# Designing a minibinder for a Thiomicrorhabdus sporulation related domain-containing protein

How could a small helical protein cover a patch of greasy strands while also accommodating the polar side chains and backbone groups around it? That was the problem posed by this site on a sporulation related domain-containing protein from Thiomicrorhabdus.

The target sequence, possibly a single domain, was: MNLFSHKHLKTTLALCVLSYLPNLAQAFSEPCQLVAQMVGSKTYQVMPLRLASMASPAQINRDWQLQPVENHGAWYIYQTPTPWMTKEQCAPLTKNVGANVIEFVPVLMNKTSGHHAVISGNFIIKVYQYRDLAKVIKQYNFLQLSPLPNPQSVIVDVKPQSSYDRLIETLDKDRDVDLALPILIEP

The starting binder, with 63 residues in three helices, was: MTLEQYLQAFADLITESKVKSILRLYKRTAADPESSDANKKRAISMIIFFEVVLKFIREQKAK

Modelled complex:
């Protein structure tokens, strides 16, 4: 019986792998679409050829063919010649200039203002029960950046993710999490 | 959701006086010569965000 179950399980796993292929094809959607929908789908537009970095034009590699298009606060916004982020990965990426590591993060366009909104990787997390906050932070391996006066809420760095869109989906389904809001940086 | 709903969600978590306290903290971090460059840059980003939230809260009170 167990040997039969293992053979049927292997066949079932192959069928599950084939069923996942259409899901991978659907991941050709633009990166950060769910972030944009959460923060204001009528206001924000995904920008697959735009990235932000704290590195200035003098600090980046000229050969990358980046075009500066805006800067505000500590962020410089660049146009890339080709998509650097995969359509499935709304997340930071890094490139090296010699020994230096340069981080780039995704951005949205605010269609009303004409300015870019930087997806910083910082979130406000609110839980239903104060006692669950530490558990949620540990469960997701978040870094607590700053306490908020509200004891059920905290600002976290969600740390490197494969996609902020997928993190938002996961947190939306977590029974302990009341609210998970990405922080956008815009003028 | 809409941008107004998004900003309202933040405003429901916090008060004007608490936003001012958070801004003071980040402004102190940004100005502190002992803060790392990464922490200063993060603080500047948070100042920008919370100033938007503060403006929103004040605009709602004026209604």
């Amino acid at each position: 019986m167990n040997l039969f179950s293992h053979k049927h399980l292997k066949t079932t796993l192959a069928l599950c792998v084939l069923s996942y292929l259409p899901n991978l094809a659907q991941a050709f959607s633009e990166p950060c679409q769910l972030v944009a929908q959460m923060v204001g789908s009528k206001t924000y537009q995904v920008m697959p050829l735009r990235l932000a970095s704290m590195a200035s034009p003098a600090q980046i590699n000229r050969d990358w063919q980046l075009q500066p298009v805006e800067n505000h606060g500590a962020w410089y916004i660049y146009q890339t010649p080709t998509p650097w982020m995969t359509k499935e990965q709304c997340a930071p990426l890094t490139k090296n200039v010699g020994a230096n590591v340069i981080e780039f993060v995704p951005v949205l366009m605010n269609k009303t203002s004409g300015h870019h909104a930087v997806i910083s990787g910082n979130f406000i997390i609110k839980v239903y029960q104060y006692r669950d906050l530490a558990k949620v932070i540990k469960q997701y391996n978040f870094l607590q950046l700053s306490p908020l006066p509200n004891p059920q809420s905290v600002i976290v760095d969600v740390k490197p993710q494969s996609s902020y869109d997928r993190l938002i989906e996961t947190l939306d389904k977590d029974r302990d999490v009341d609210l998970a809001l990405p922080i956008l940086i815009e003028p | 959701m809409t941008l107004e709903q998004y900003l309202q969600a933040f405003a429901d978590l916090i008060t004007e006086s608490k936003v001012k306290s958070i801004l003071r903290l980040y402004k102190r971090t940004a100005a502190d010569p002992e803060s790392s460059d990464a922490n200063k840059k993060r603080a500047i980003s948070m100042i920008i965000f919370f100033e938007v939230v503060l403006k929103f809260i004040r605009e709602q009170k004026a209604k």

Nothing was measured experimentally; all structures and binding effects were computational predictions. In each trial, a script mutated the best binder so far, which we will call the incumbent.

1. Next to the incumbent, the Lys41His variant was predicted to bind worse. Lys41, on the binder's third helix, had rested against the target's Met54 and Ala74. A shorter, stiffer histidine may have matched them poorly, but the variant could not be placed reliably, so its contacts were unknown.

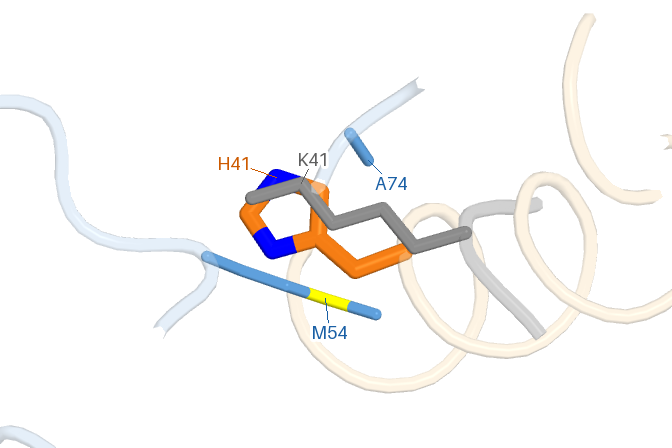
Lys41His is shown near target Met54 and Ala74, with the old side chain gray, the new one orange and target residues blue. Dashes in these pictures mark polar contacts in a single prediction; the description keeps to bonds found in a majority of the models.

2. For Tyr26Ala with Lys41Arg, computed binding was weaker than the incumbent's. Tyr26, on the binder's second helix, had only grazed target Ser146. Alanine removed its ring, while arginine kept the charge at position 41 in a broader group. Without a dependable model, neither could be singled out.

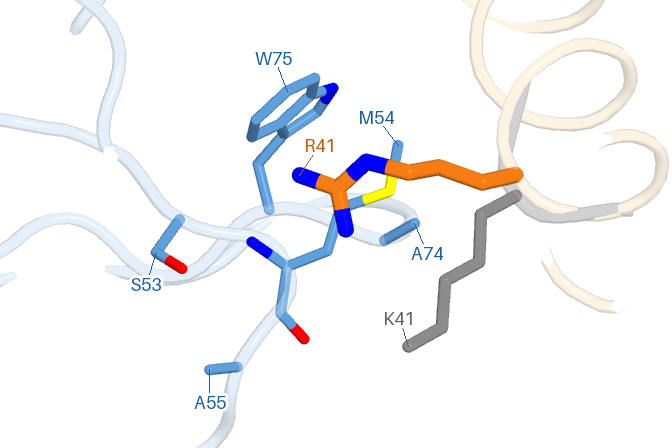
Lys41Arg is overlaid on the incumbent's pose near target Met54, Ala74 and Trp75.

3. The Lys18Arg and Tyr26Phe variant lost predicted affinity. The binder's Lys18, also on the second helix, had leaned on target Pro149. Both mutations looked conservative, one keeping a charge and the other a ring, yet the binding geometry became uncertain, and the old contacts did not explain why.

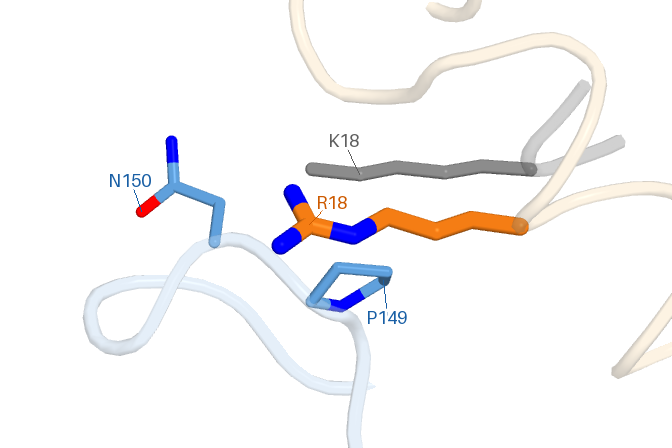
Lys18Arg is shown beside target Pro149 and Asn150.

4. Together, Leu3Val, Arg42Tyr and Ser45Leu were predicted to bind worse than the incumbent. Binder Leu3 had touched target Tyr44, and binder Arg42 target Leu145, while binder Ser45 had hydrogen-bonded to target Trp75. Leucine's inability to replace that hydroxyl was one possible cost, though no trustworthy arrangement emerged.

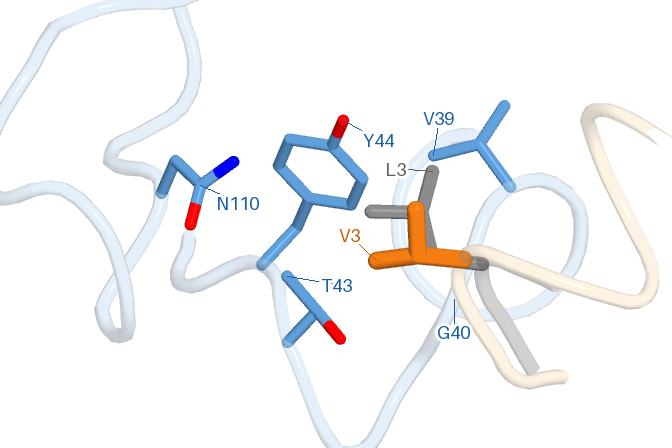
Leu3Val is overlaid on the incumbent's pose near target Thr43 and Tyr44.

5. With Met1Ile, Lys41Phe and Val52Tyr, modelled binding was weaker than the incumbent's. The binder's Met1 had packed against target Met38 and made backbone hydrogen bonds to target Gln37, Gly40 and Ser41; binder Val52 had scarcely reached target Glu186. Branching at the terminus or either new ring could have interfered, but the complex was unresolved.

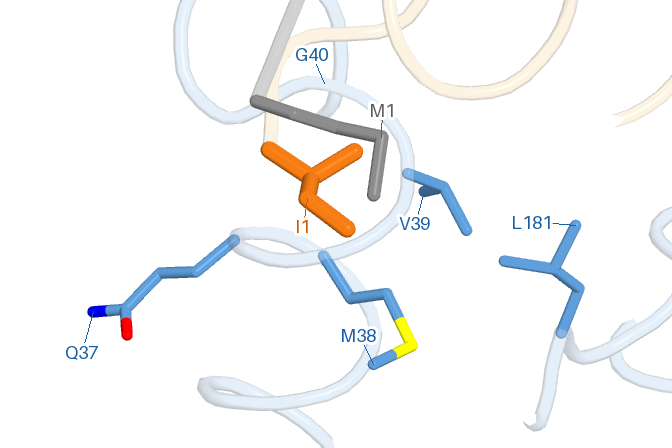
Met1Ile is overlaid on the incumbent's pose near target Gln37, Met38 and Gly40.

6. The Tyr6Phe and Phe10Arg variant lost computed affinity. On the binder's first helix, Tyr6 had hydrogen-bonded to the backbone of target Pro182, and Phe10 had covered target Ile124, Leu181 and Ile183. Deleting a hydroxyl and putting charge against hydrocarbon were both plausible penalties, although the new contacts were uncertain.

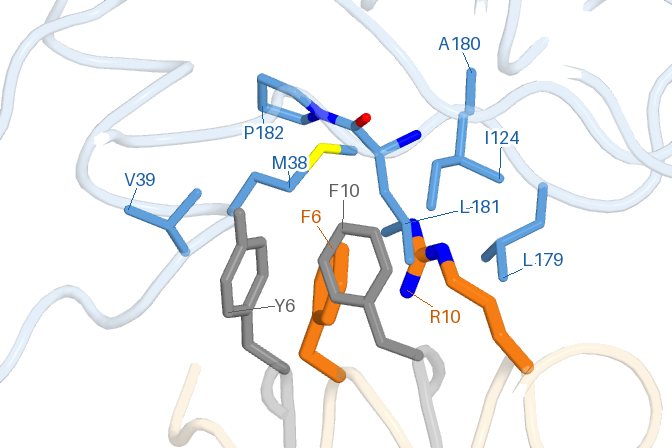
Tyr6Phe and Phe10Arg are overlaid on the incumbent's pose near target Ile124, Leu181 and Pro182.

7. Compared with the incumbent, Phe10Pro was predicted to bind worse. Proline removed the ring from that hydrophobic patch, and it also lacked the backbone NH that a helix relies on. No convincing placement was found, and the damage may have been to the helix as much as to packing.

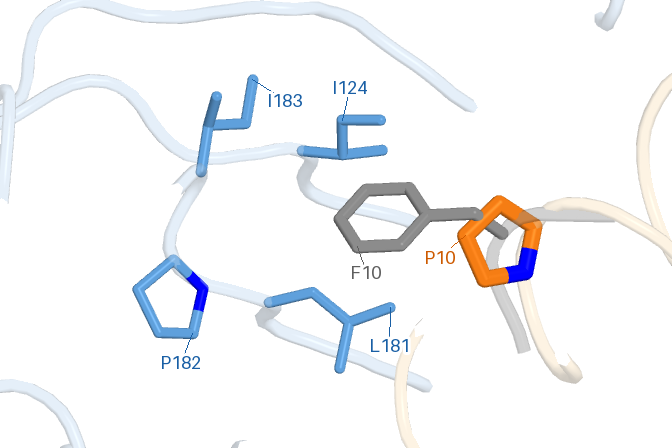
Phe10Pro is overlaid on the incumbent's pose near target Ile124, Leu181 and Ile183.

8. For Ala9Met, expected binding was weaker than the incumbent's. This first-helix alanine had just brushed the target's Leu179 and Leu181. Light contact need not mean spare room, and methionine may have crowded the surface, though the model was too uncertain to tell.

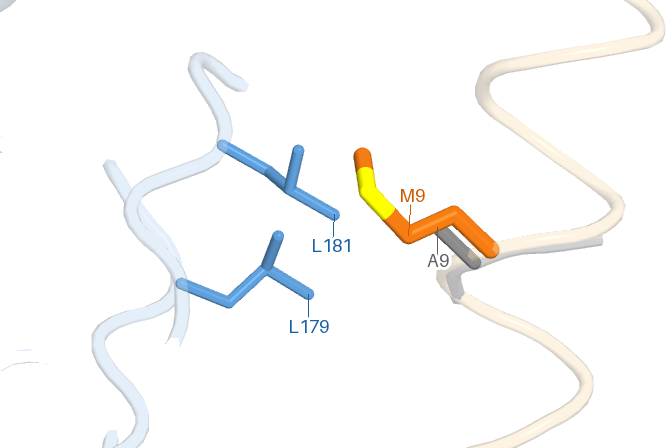
Ala9Met is overlaid on the incumbent's pose near target Leu179 and Leu181.

9. The Lys18Leu, Ile44Leu and Phe49Leu variant lost predicted affinity. Besides Lys18's contact with target Pro149, the binder had set Ile44 against target Gly73 and Ala74, and Phe49 against target Ile183. All three replacements were hydrophobic, suggesting that greasiness alone was insufficient, but their positions could not be established.

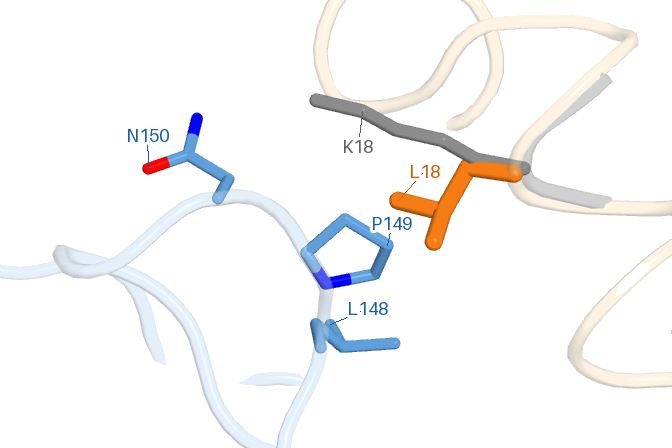
Lys18Leu is overlaid on the incumbent's pose near target Leu148, Pro149 and Asn150.

10. Against the incumbent, the combination of Tyr6Met, Met46Val and Phe49Tyr was modelled to bind worse. Binder Met46 had reached target Asn122 and Ile183. Valine shortened that reach, position 49 gained a hydroxyl near a nonpolar contact, and position 6 lost its own. With no reliable structure, all three remained suspects.

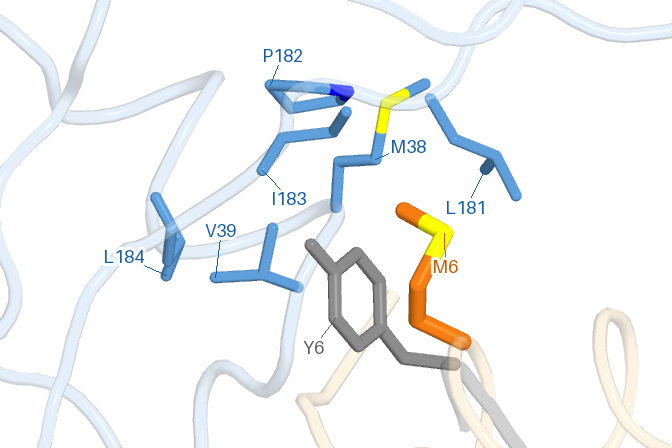
Tyr6Met is overlaid on the incumbent's pose near target Val39 and Pro182.

11. With Tyr6Ile alone, predicted binding was weaker than the incumbent's. The tyrosine had both packed against target Val39 and bonded to the backbone of target Pro182. Isoleucine's placement was unclear, but this single mutation suggested that the ring, the hydroxyl or both mattered.

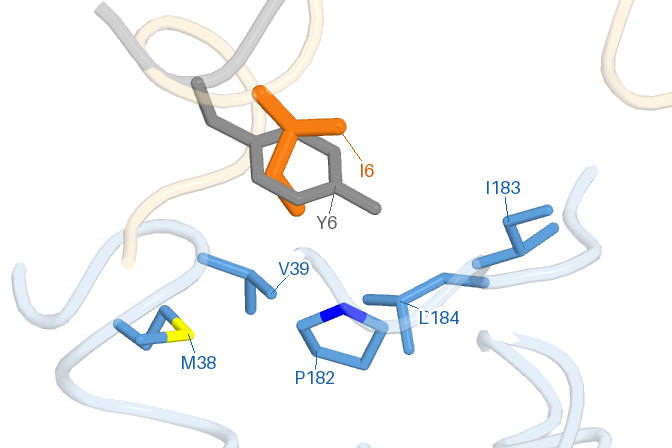
Tyr6Ile is overlaid on the incumbent's pose near target Val39, Pro182 and Leu184.

12. The Tyr6Leu, Lys41Trp and Met46Asp variant lost modelled affinity. It gave up the tyrosine's hydrogen bond, added bulk where lysine had met target Met54, and put a carboxylate where methionine had met target Ile183. Any of these could have hurt; no credible complex distinguished them.

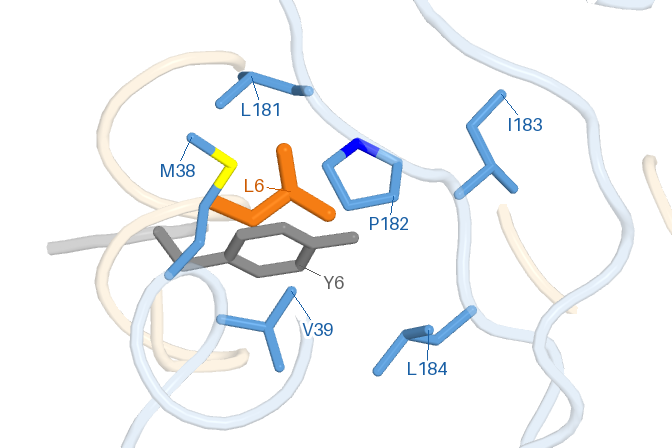
Tyr6Leu is overlaid on the incumbent's pose near target Val39, Leu181 and Pro182.

13. Next to the incumbent, still the starting design, Lys41Ser with Ser45Gly was predicted to bind worse. Both trimmed third-helix side chains, which between them had touched target Met54, Ala74, Trp75 and Ile185. Glycine might also have loosened the helix, though the resulting interface remained undetermined.

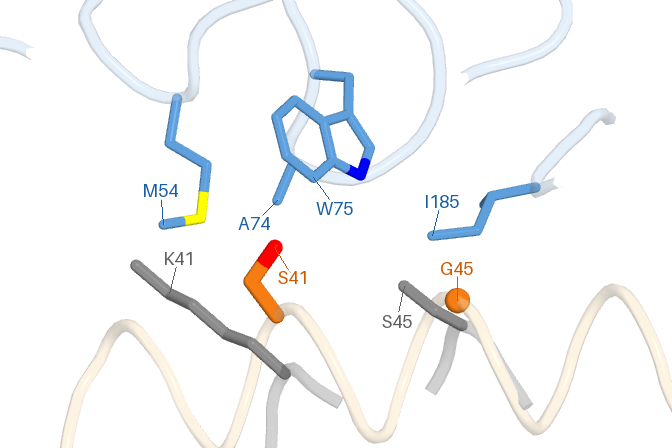
Ser45Gly and Lys41Ser are shown with target Met54, Ala74, Trp75 and Ile185.

14. For Leu3Arg, computed binding was far stronger than the incumbent's. Leucine, early in the first helix, had simply packed against target Tyr44. Arginine kept that contact, added packing against target Thr43, hydrogen-bonded to Tyr44 and formed a salt bridge with target Glu186. Its long stem apparently did leucine's job while its charged tip found polar partners. Elsewhere, binder Ile48 gained contact with target Glu186, while binder Met1 lost its bond to target Gly40 and binder Ser45 its contact with target Ile185. This variant became the incumbent.

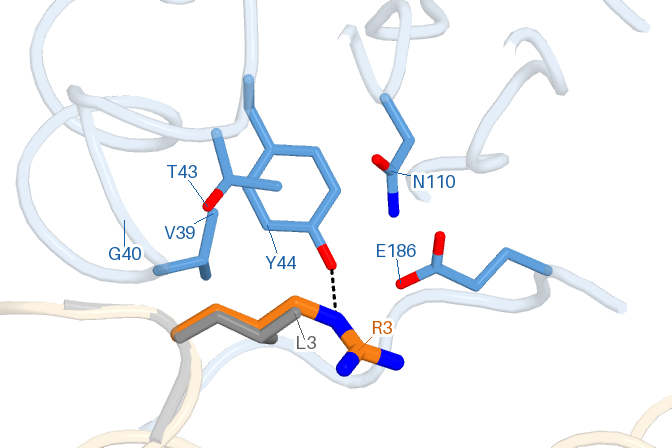
Leu3Arg is shown with target Thr43, Tyr44 and Glu186.

15. The Ile14Leu, Arg42Phe and Ile44Glu variant gained predicted affinity. In the incumbent, binder Arg42 had only skimmed target Met54; phenylalanine instead lay against target Leu145 and Ser146, plausibly a better match for that strand. Binder Leu14, in a loop, retained contact with target Pro149, while Glu44 just brushed target Gly73 and Ala74 where isoleucine had packed against Gly73. The binder's Ile22 and Ser45 picked up target Pro149 and Ile185, respectively, as its Met46 and Ile48 released target Asn122 and Gly73. All three mutations were carried forward, their separate contributions unknown.

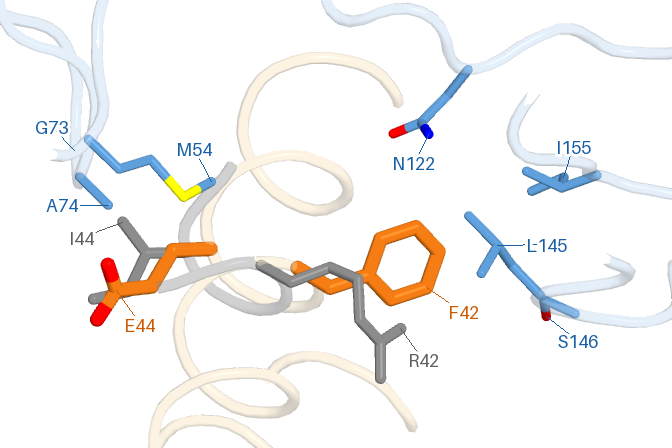
Arg42Phe and Ile44Glu are shown with target Gly73, Ala74, Leu145 and Ser146.

16. Relative to that incumbent, Arg3Phe with Leu13Trp was predicted to bind far worse. Phenylalanine could supply neither arginine's salt bridge nor its hydrogen bond, and tryptophan may have been too bulky where binder Leu13 had met target Lys126 and Leu179. The variant could not be positioned with confidence, and neither mutation was kept.

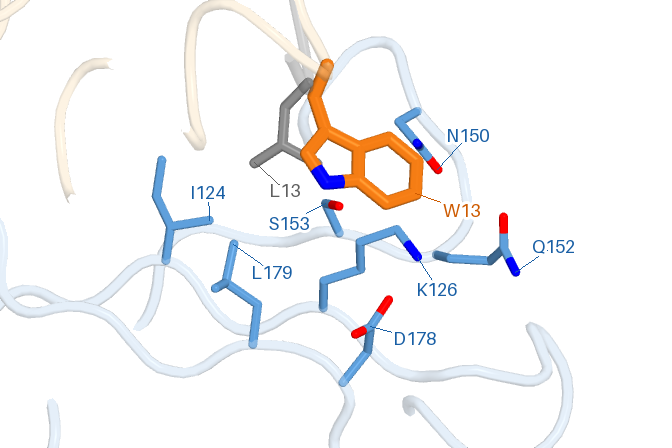
Leu13Trp is overlaid on the incumbent's pose near target Lys126 and Leu179.

17. With Phe10Ile and Lys18Glu, modelled binding was stronger than the incumbent's. Isoleucine kept contact with target Ile124 but gave up target Leu181, and glutamate rested on target Pro149 as lysine had. Binder Phe49 now also reached target Ile124, perhaps using space the ring had vacated. Binder Met1 recovered a backbone bond to target Ser41, while binder Tyr6 lost one to the backbone of target Leu184. These exchanges did not clearly explain the gain, and both mutations were kept.

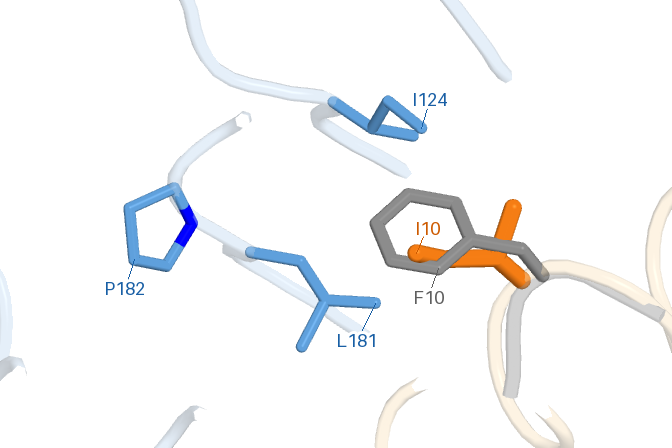
Phe10Ile is shown with target Ile124, Leu181 and Pro182.

That last variant was the best overall, with far better predicted binding than the start. It carried Leu3Arg, Phe10Ile, Ile14Leu, Lys18Glu, Arg42Phe and Ile44Glu.

Its sequence was: MTREQYLQAIADLLTESEVKSILRLYKRTAADPESSDANKKFAESMIIFFEVVLKFIREQKAK

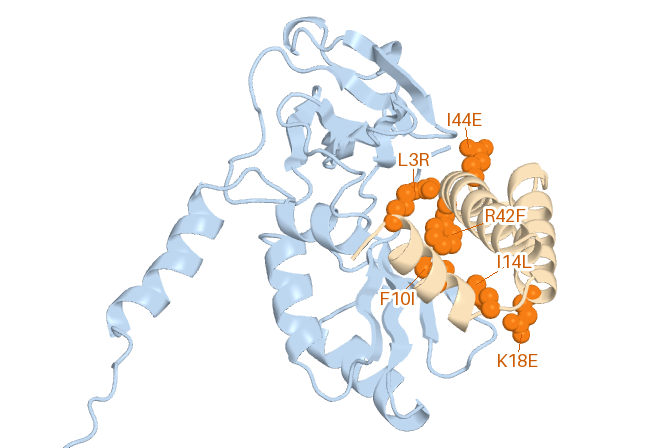
The final complex is shown with the target pale blue, the binder pale orange and side chains differing from the start as orange spheres.

So what did this target want? Most clearly, the predictions favored arginine at binder position 3, combining packing with polar bonds to target Tyr44 and Glu186. They favored keeping Tyr6 against the target's Pro182 backbone, a small residue at position 9, and Lys41 beside target Met54 and Ala74.

Other preferences rested on combined mutations or contacts alone. The binder's hydrophobic Ile10, Met46 and Phe49 covered target Ile124 and Ile183, and its Phe42 and Phe50 met target Leu145 and Ile155. Its Leu14, Glu18 and Ile22 surrounded target Pro149, while its Met1 backbone, Tyr26 and Ser45 supplied hydrogen bonds. The predictions argued against proline or glycine at the helical contacts tested, charge at positions 10 and 46, extra bulk at 9 and 13, and trading hydrogen-bonding side chains at 3, 6 or 45 for purely greasy ones.